Interviewer: The starting design is an antibody Fv against a (S)-ureidoglycine aminohydrolase cupin domain-containing protein from flowering plants (Mesangiospermae).

The target sequence, possibly a single domain, is: MFVWGCSPGKYQLKFDAQETCYLLRGKVKVYRKNSSEMISEFGAGDLVILPEGLSCTWDVSVAVDKHYKFESSSSS

The starting design is: VH: QVQLQESGPGLVKPSQTLSLTCSFSGFSLSTSDMIFGWIRQPSGKGLEWLAHIWSDDDKRYNPSLKSRLTISKDTSKNQVSLKITSVTAADTAVYFCAHLRQLYAEFDYWGQGTLVTVSS VL: DIQMTQSTSSLSASVGDRVTITCRASQSIYKFLNWYQQKPGKAVKLLIYYADKLESGVPSRFSGSGSGTDYTLTISSLQQEDFATYFCQQSLQDPYTFGQGTKLEIK

The two are predicted to dock like this:
């Protein structure tokens, strides 16, 4: 289980493995990479699954504090 | 070798528009988005964030000043500019440009600042 | 808006002293706080980000700590080059706001 936080801003993210995260704080709008198409929105208290291979922009309006884990490359 | 250099008018009369330019160099293309902003410091006072702009032209402004501020960029010249309309003596300050680093909204590189005095 | 207060405007110390500078937020900011050093005629320098992370190239005598509303910058053994003004800045939400500064004077 990992912890991560960020201030408001725009973040280019790519998920090379599935990530499961729980937002303690934050408000995030998710857009497809290089697009104005919003594909998801989540905030504090949400449990979010970010699929392997997702490339997206997180537009953070409230600072994020999340706990997360991902599939190990050595598991199987 | 990261450099930021402010350029401004030095002296501006009340009610006029204050224009500032920041020239930058030495930033690596392999780093995160290029985000530049403006922060000012009136004499003997604290720092006040004004605005910043992303390389994709998205912008954020201090809400208390938003109606008077315009931030812009000229990518071909590696420049970011700020305009402040309808200036008063309260706008007298040293104006800094700075690079904004995500993830924690830290201003990691600053110019040395340029003094602008608003006086009749 | 989140107000940042540095209750001490000026502080005197000797080379070799341990110095602490405090910063208080008007609400909880959950470690979204950065520290800066300002010297006359020089560019402002980032020292600490996210309350306790040391910026690359900053001497290890600088450290940060805190949670909730109360944050500190510590210089473990003051050097002559540490004579400066120190500012905190919250990064929880815009507008980003700064403390008024604490001027550190070396005796």
């Amino acid at each position: 289980m990992f912890v991560w936080g960020c201030s408001p801003g725009k973040y280019q993210l790519k998920f090379d493995a599935q990530e499961t995260c729980y937002l303690l704080r934050g408000k995030v709008k998710v857009y497809r990479k290089n697009s104005s198409e919003m594909i998801s929105e989540f905030g504090a208290g949400d449990l979010v699954i970010l699929p392997e291979g997702l490339s997206c922009t997180w537009d953070v309006s409230v600072a994020v504090d999340k706990h997360y884990k991902f599939e190990s490359s050595s598991s199987s | 070798q990261v450099q930021l250099q402010e350029s401004g008018p030095g002296l501006v009369k009340p009610s006029q528009t204050l224009s500032l330019t920041c020239s930058f160099s030495g930033f690596s293309l392999s780093t995160s988005d290029m985000i530049f902003g403006w922060i000012r410091q009136p004499s003997g006072k604290g720092l006040e964030w004004l605005a910043h702009i992303w390389s994709d032209d998205d912008k954020r402004y201090n809400p208390s000043l938003k109606s008077r501020l315009t931030i812009s960029k000229d990518t071909s010249k590696n420049q970011v500019s700020l305009k402040i309309t309808s200036v008063t003596a309260a706008d007298t300050a040293v104006y800094f440009c700075a690079h904004l680093r995500q993830l924690y909204a830290e201003f990691d590189y600053w110019g040395q600042g340029t003094l602008v005095t608003v006086s009749s | 808006d989140i107000q940042m207060t540095q209750s001490t405007s000026s502080l005197s110390a000797s080379v070799g002293d341990r110095v602490t500078i405090t910063c208080r937020a008007s609400q909880s900011i959950y470690k979204f706080l950065n520290w800066y050093q300002q010297k006359p005629g020089k560019a402002v320098k980032l020292l600490i980000y996210y309350a306790d992370k040391l910026e690359s190239g900053v001497p290890s005598r600088f450290s940060g700590s805190g949670s909730g509303t109360d944050y500190t910058l510590t210089i473990s053994s003051l050097q002559q080059e540490d004579f400066a003004t120190y500012f905190c800045q919250q990064s929880l939400q815009d507008p980003y706001t700064f403390g008024q500064g604490t001027k550190l004077e070396i005796k």

How does it sit on the target?

Designer: Every structure and effect here is a prediction, and none comes from a binding measurement. Numbering is sequential along each chain, and binder residues are marked VH or VL.

The Fv gathers around the target's S7–P8 loop and the neighboring strands. In CDR-H2, VH W54 lies against target G9 and K10, VH D56 and D58 form salt bridges with that lysine, and VH R60 pairs with target D59. In CDR-H3, VH L103 rests on target W4, C6 and Y11. VL contacts the loop too, and reaches target R25 and A63.

Interviewer: What does VL L92W, in CDR-L3, do?

Designer: It is predicted to weaken binding. The leucine rests against target A63, whereas with tryptophan there is no reliable placement of the Fv. The large double ring may be awkward here, though there are no new contacts to confirm that. The starting design remains the current lead.

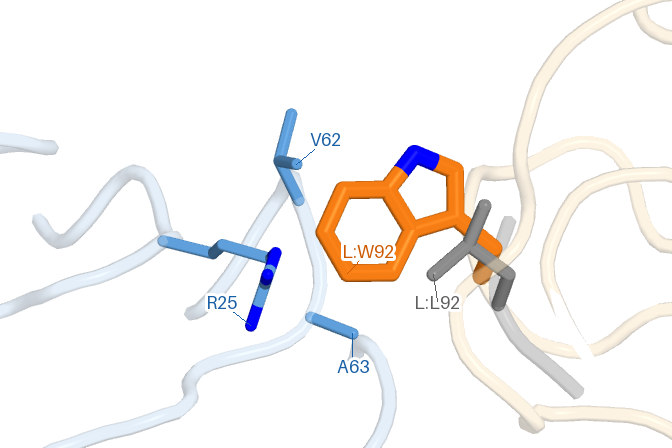
VL L92W is shown with the old side chain in gray, the new one in orange, and target R25, V62 and A63 in blue. Here and below, any dashes link polar atoms that lie close in one sampled model; the text counts only contacts that most of the models share.

Interviewer: What about VH Q102V together with VH Y104T, in CDR-H3?

Designer: That candidate ranks far worse. VH Q102 hydrogen-bonds to the backbone of target K10 and lies against Y11, while the backbone of VH Y104 bonds to target S7. How the variant sits is uncertain. Valine cannot make glutamine's side-chain hydrogen bond, and two beta-branched residues might reshape the loop, but neither replacement can be blamed alone.

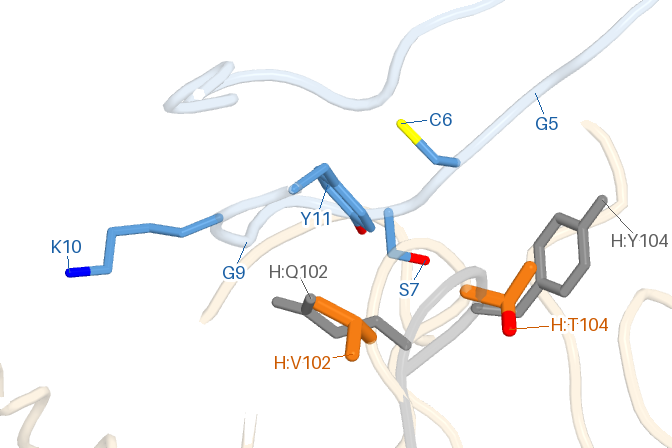
VH Q102V and Y104T are laid onto the earlier design's pose, beside target G5, C6, S7, G9, K10 and Y11.

Interviewer: How does VH D56Y fare in CDR-H2?

Designer: It is expected to reduce affinity. The aspartate forms a salt bridge with target K10, which a neutral tyrosine cannot do. No dependable pose emerges, so the lost charge pairing and the added bulk are only plausible causes.

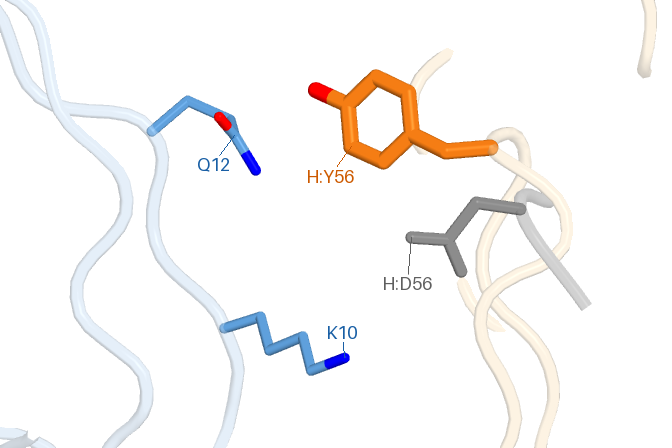
VH D56Y is shown with target K10 and Q12.

Interviewer: And VH A105Y, in CDR-H3?

Designer: This replacement is predicted to be severely damaging. The alanine only grazes target S7, and the tyrosine variant has no well-defined position on the target. A light contact need not mean spare room, and I infer that this spot cannot hold a large ring.

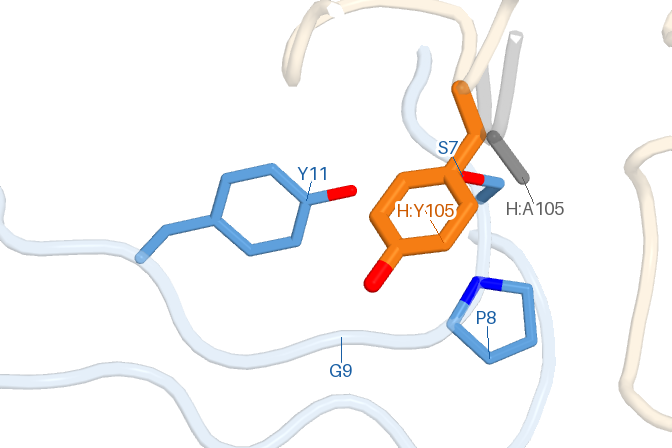
VH A105Y is shown with target S7, P8, G9 and Y11.

Interviewer: Suppose VH W54E is combined with VL F32N, in CDR-L1.

Designer: Binding is predicted to weaken greatly. VH W54 covers target G9 and K10, and VL F32 lies against target C6, S7 and A63. Glutamate might seem a natural partner for the lysine, but the variant cannot be placed with confidence. Trading two aromatic faces for smaller polar groups probably costs packing, in shares I cannot separate.

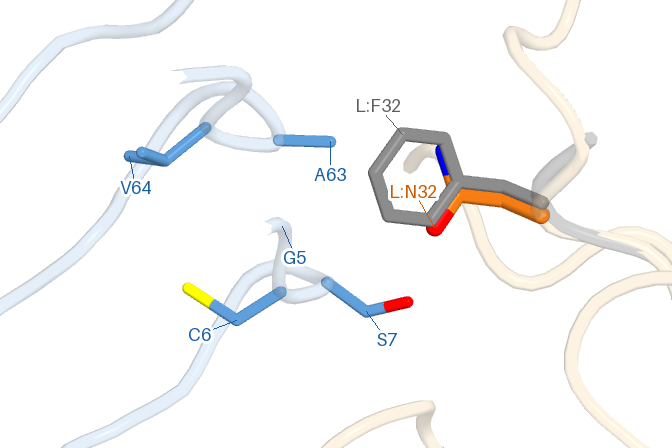
VL F32N is laid onto the earlier design's pose, beside target G5, C6, S7, A63 and V64.

Interviewer: What happens with VH W54Y?

Designer: It is predicted to be advantageous, and this candidate becomes the current lead. Tyrosine lies against target G9 and K10, as tryptophan does. Elsewhere, VH D58 comes close to target D59, normally an unfavorable meeting of like charges. The smaller ring may fit more comfortably, but the contacts do not explain the gain.

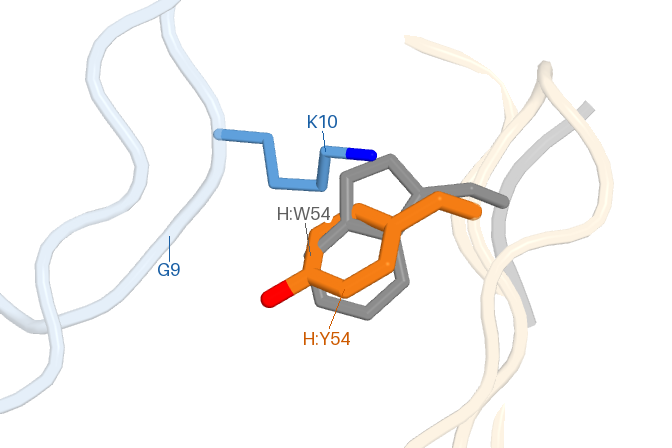
VH W54Y is shown with target G9 and K10.

Interviewer: On that background, what do VL F32V and VL L92R do together?

Designer: They rank far worse. In the current lead, VL F32 contacts target C6, S7 and A63, while VL L92 touches A63 and shares a backbone hydrogen bond with it. The variant's contacts are unresolved. Valine offers less surface than a ring, and arginine brings positive charge near target R25, so either could contribute.

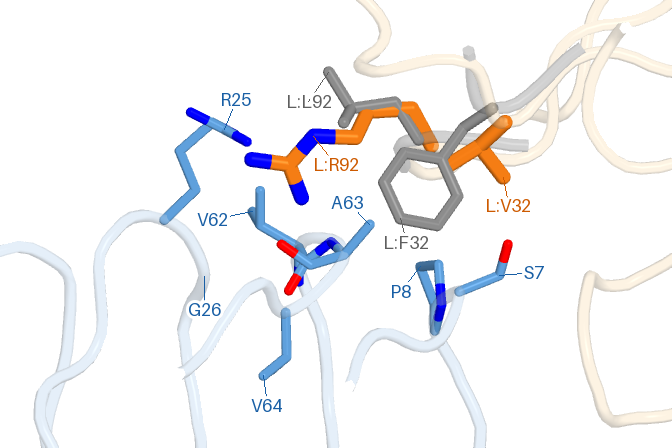
VL F32V and L92R are laid onto the earlier design's pose, beside target residues including S7, R25, V62 and A63.

Interviewer: How about VL L92Y?

Designer: It is expected to enhance affinity greatly, and it joins VH Y54 in the current lead. Tyrosine keeps leucine's packing and backbone hydrogen bond at target A63, and extends onto R25 and V62. Across the interface, VH Y54 gains a hydrogen bond to the backbone of target K10, and VH D58 no longer sits close to target D59. A flat ring suits both an arginine side chain and small nonpolar residues, which probably helps. Since tryptophan ranks worse in the starting design, shape seems to matter more than sheer size.

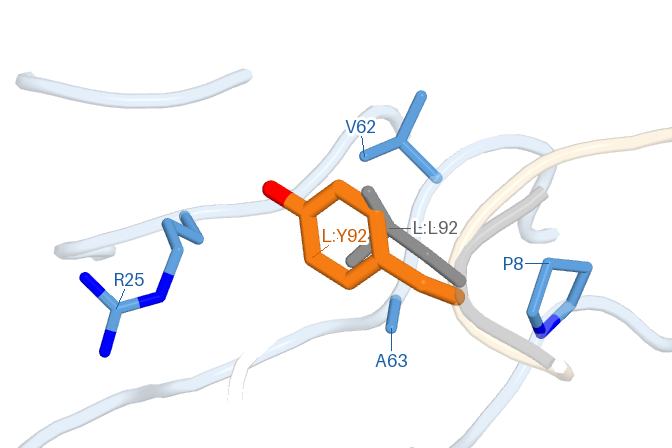
VL L92Y is shown with target P8, R25, V62 and A63.

Interviewer: What comes of VL Y30E, in CDR-L1, with VL Q93Y, in CDR-L3?

Designer: The pair is predicted to be damaging, so the current lead stands. VL E30 keeps the tyrosine's contact with target R25 and adds a salt bridge. VL Y93 settles against target V62, where glutamine only brushes P8, S61 and V62. VH R60 also gains a hydrogen bond to the backbone of target V60. These apparent gains do not account for the result. Perhaps the salt bridge fails to repay the loss of a ring and the cost of stripping water from glutamate.

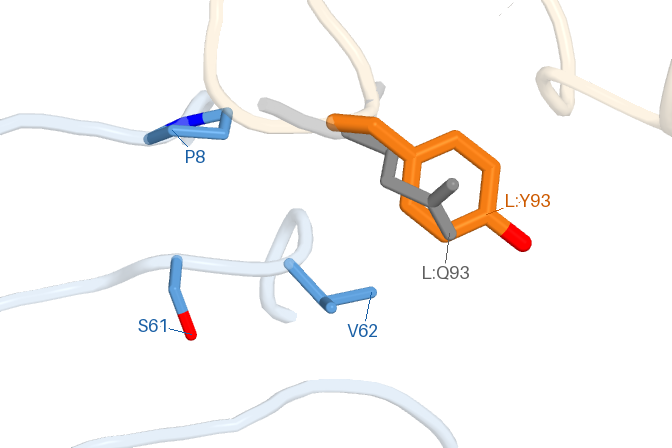
VL Q93Y is shown with target P8, S61 and V62.

Interviewer: And VL Y96N, further along CDR-L3?

Designer: It is predicted to be tolerated, ranking about the same, and is not carried forward. Tyrosine hydrogen-bonds to the backbone of target P8, while asparagine makes no lasting contact with the target. That bond apparently adds little, perhaps because water can replace it.

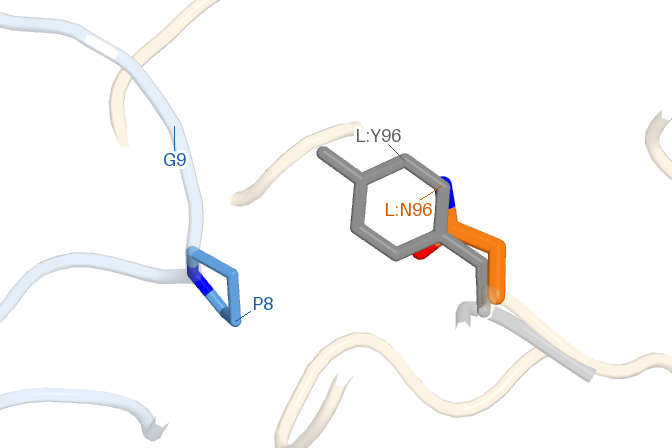
VL Y96N is shown with target P8 and G9.

Interviewer: What does VL S91Q do in the same loop?

Designer: Predicted binding is essentially unchanged, and the current lead stays. Serine bonds to target S7 through both backbone and side chain. Glutamine keeps the backbone bond and exchanges the other for packing, while VH Y104 loses its backbone bond to target S7. The gains and losses may roughly cancel.

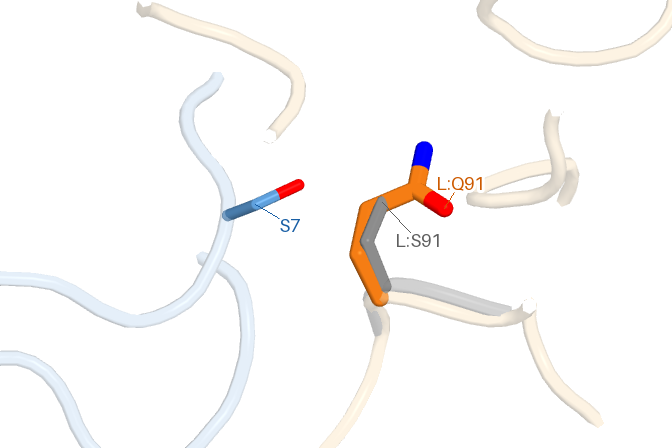
VL S91Q is shown with target S7.

Interviewer: Consider VL F32Y with VL S91D.

Designer: Together they are predicted to strengthen binding, and both enter the current lead. Where phenylalanine touches target C6, S7 and A63, VL Y32 lies against A63 and D65, hydrogen-bonding to D65 and the backbone of V64. VL D91 retains serine's bonds to target S7 and adds packing there. A backbone bond to that target serine also passes from VH Y104 to VH A105. The tyrosine hydroxyl finding polar partners is an attractive explanation, but this candidate does not isolate it.

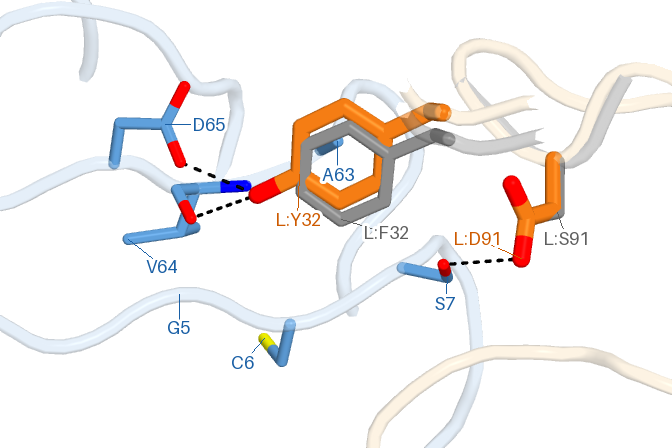
VL F32Y and S91D are shown with target G5, C6, S7, A63, V64 and D65.

Interviewer: What if VH Q102E accompanies the reversion VL D91S?

Designer: That ranks about level with the current lead, which is retained. VH E102 still rests on target Y11 but lacks glutamine's bond to the K10 backbone. VL S91 keeps the hydrogen bonds to target S7 without aspartate's packing. Elsewhere, VH D58 loses its salt bridge with target K10, VL Y32 picks up target C6, and the backbone bond to target S7 returns from VH A105 to VH Y104. This suggests that VL D91 is dispensable, although the two replacements could offset each other.

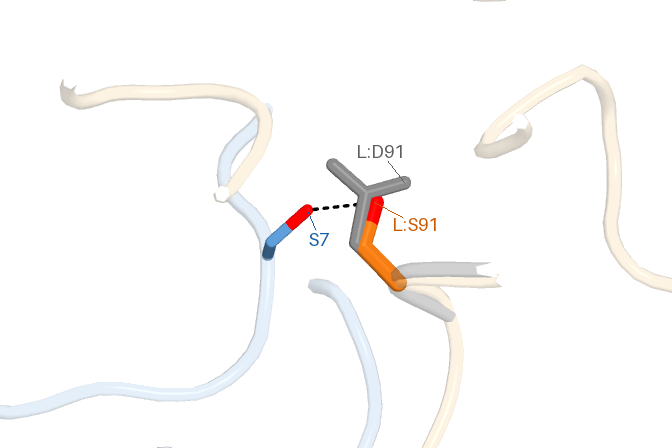
VL D91S is shown with target S7.

Interviewer: How do VL Y30E and VL Y92W fare together?

Designer: A large drop in affinity is expected. VL E30 again keeps contact with target R25 and adds a salt bridge. VL W92 touches target R25, V62 and A63 and keeps the backbone bond, just like tyrosine. The only contact lost is the packing of VL Y32 against target D65, which hardly explains so much. Each replacement also appears in another candidate that ranks worse, so both are suspect.

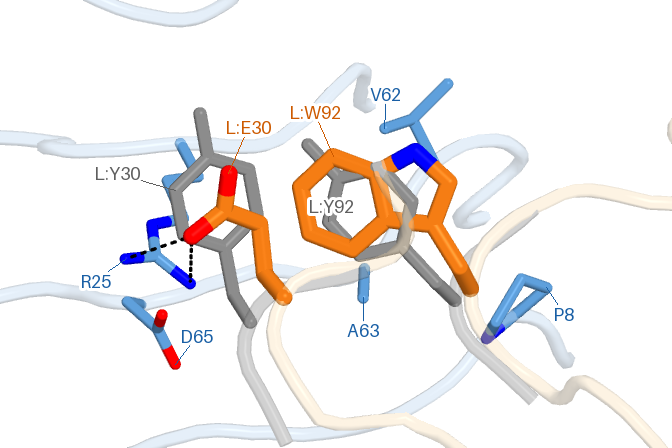
VL Y92W and Y30E are shown with target P8, R25, V62, A63 and D65.

Interviewer: And VL Y92F?

Designer: It is predicted to be tolerated, with no real change, so tyrosine stays. Phenylalanine preserves the packing against target R25, V62 and A63, along with the backbone bond to A63. Because only the hydroxyl is removed, the benefit at this position seems to come from the ring.

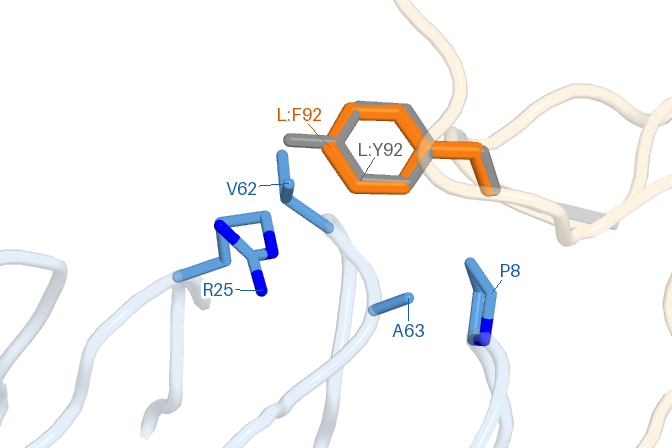
VL Y92F is shown with target P8, R25, V62 and A63.

Interviewer: Which design ranks best overall?

Designer: The one carrying VH W54Y with VL F32Y, S91D and L92Y. It ranks far better than the start, and its interface is predicted with confidence.

Its sequence is: VH: QVQLQESGPGLVKPSQTLSLTCSFSGFSLSTSDMIFGWIRQPSGKGLEWLAHIYSDDDKRYNPSLKSRLTISKDTSKNQVSLKITSVTAADTAVYFCAHLRQLYAEFDYWGQGTLVTVSS VL: DIQMTQSTSSLSASVGDRVTITCRASQSIYKYLNWYQQKPGKAVKLLIYYADKLESGVPSRFSGSGSGTDYTLTISSLQQEDFATYFCQQDYQDPYTFGQGTKLEIK

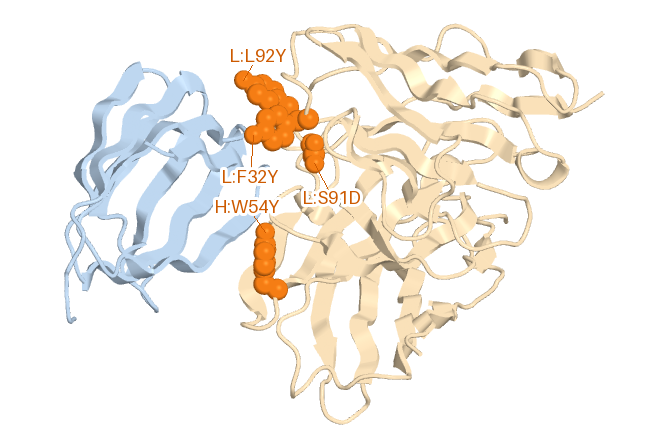
The whole final complex is shown with the target in pale blue, the binder in pale orange, and the side chains that differ from the start as orange spheres.

Interviewer: What does this target want from a binder?

Designer: The predictions favor single aromatic rings at three positions. The clearest is VL 92, where tyrosine or phenylalanine spans target R25, V62 and A63. At VH 54, tyrosine is preferred to tryptophan against target K10. At VL 32, tyrosine reaches target V64 and D65, though its advantage is seen only alongside another replacement.

Around these, the modelled interface uses nonpolar VH L103 on target W4, C6 and Y11, acidic VH D58 opposite target K10, basic VH R60 opposite target D59, and a backbone bond from VL D94 to target S61. None of those is varied, so their importance is inferred from contacts alone. There is latitude at VL 91 and VL 96, and apparently for glutamate at VH 102.

The predictions also favor keeping a small residue at VH 105 and aspartate at VH 56, even though the latter's salt bridge is absent from the final interface. They argue against tryptophan at VL 92 and, from paired replacements only, against glutamate at VL 30, beta-branched residues at VH 102 and 104, and giving up the rings at VH 54 and VL 32. On this surface, a well-fitted ring appears to be worth more than added bulk or an extra salt bridge.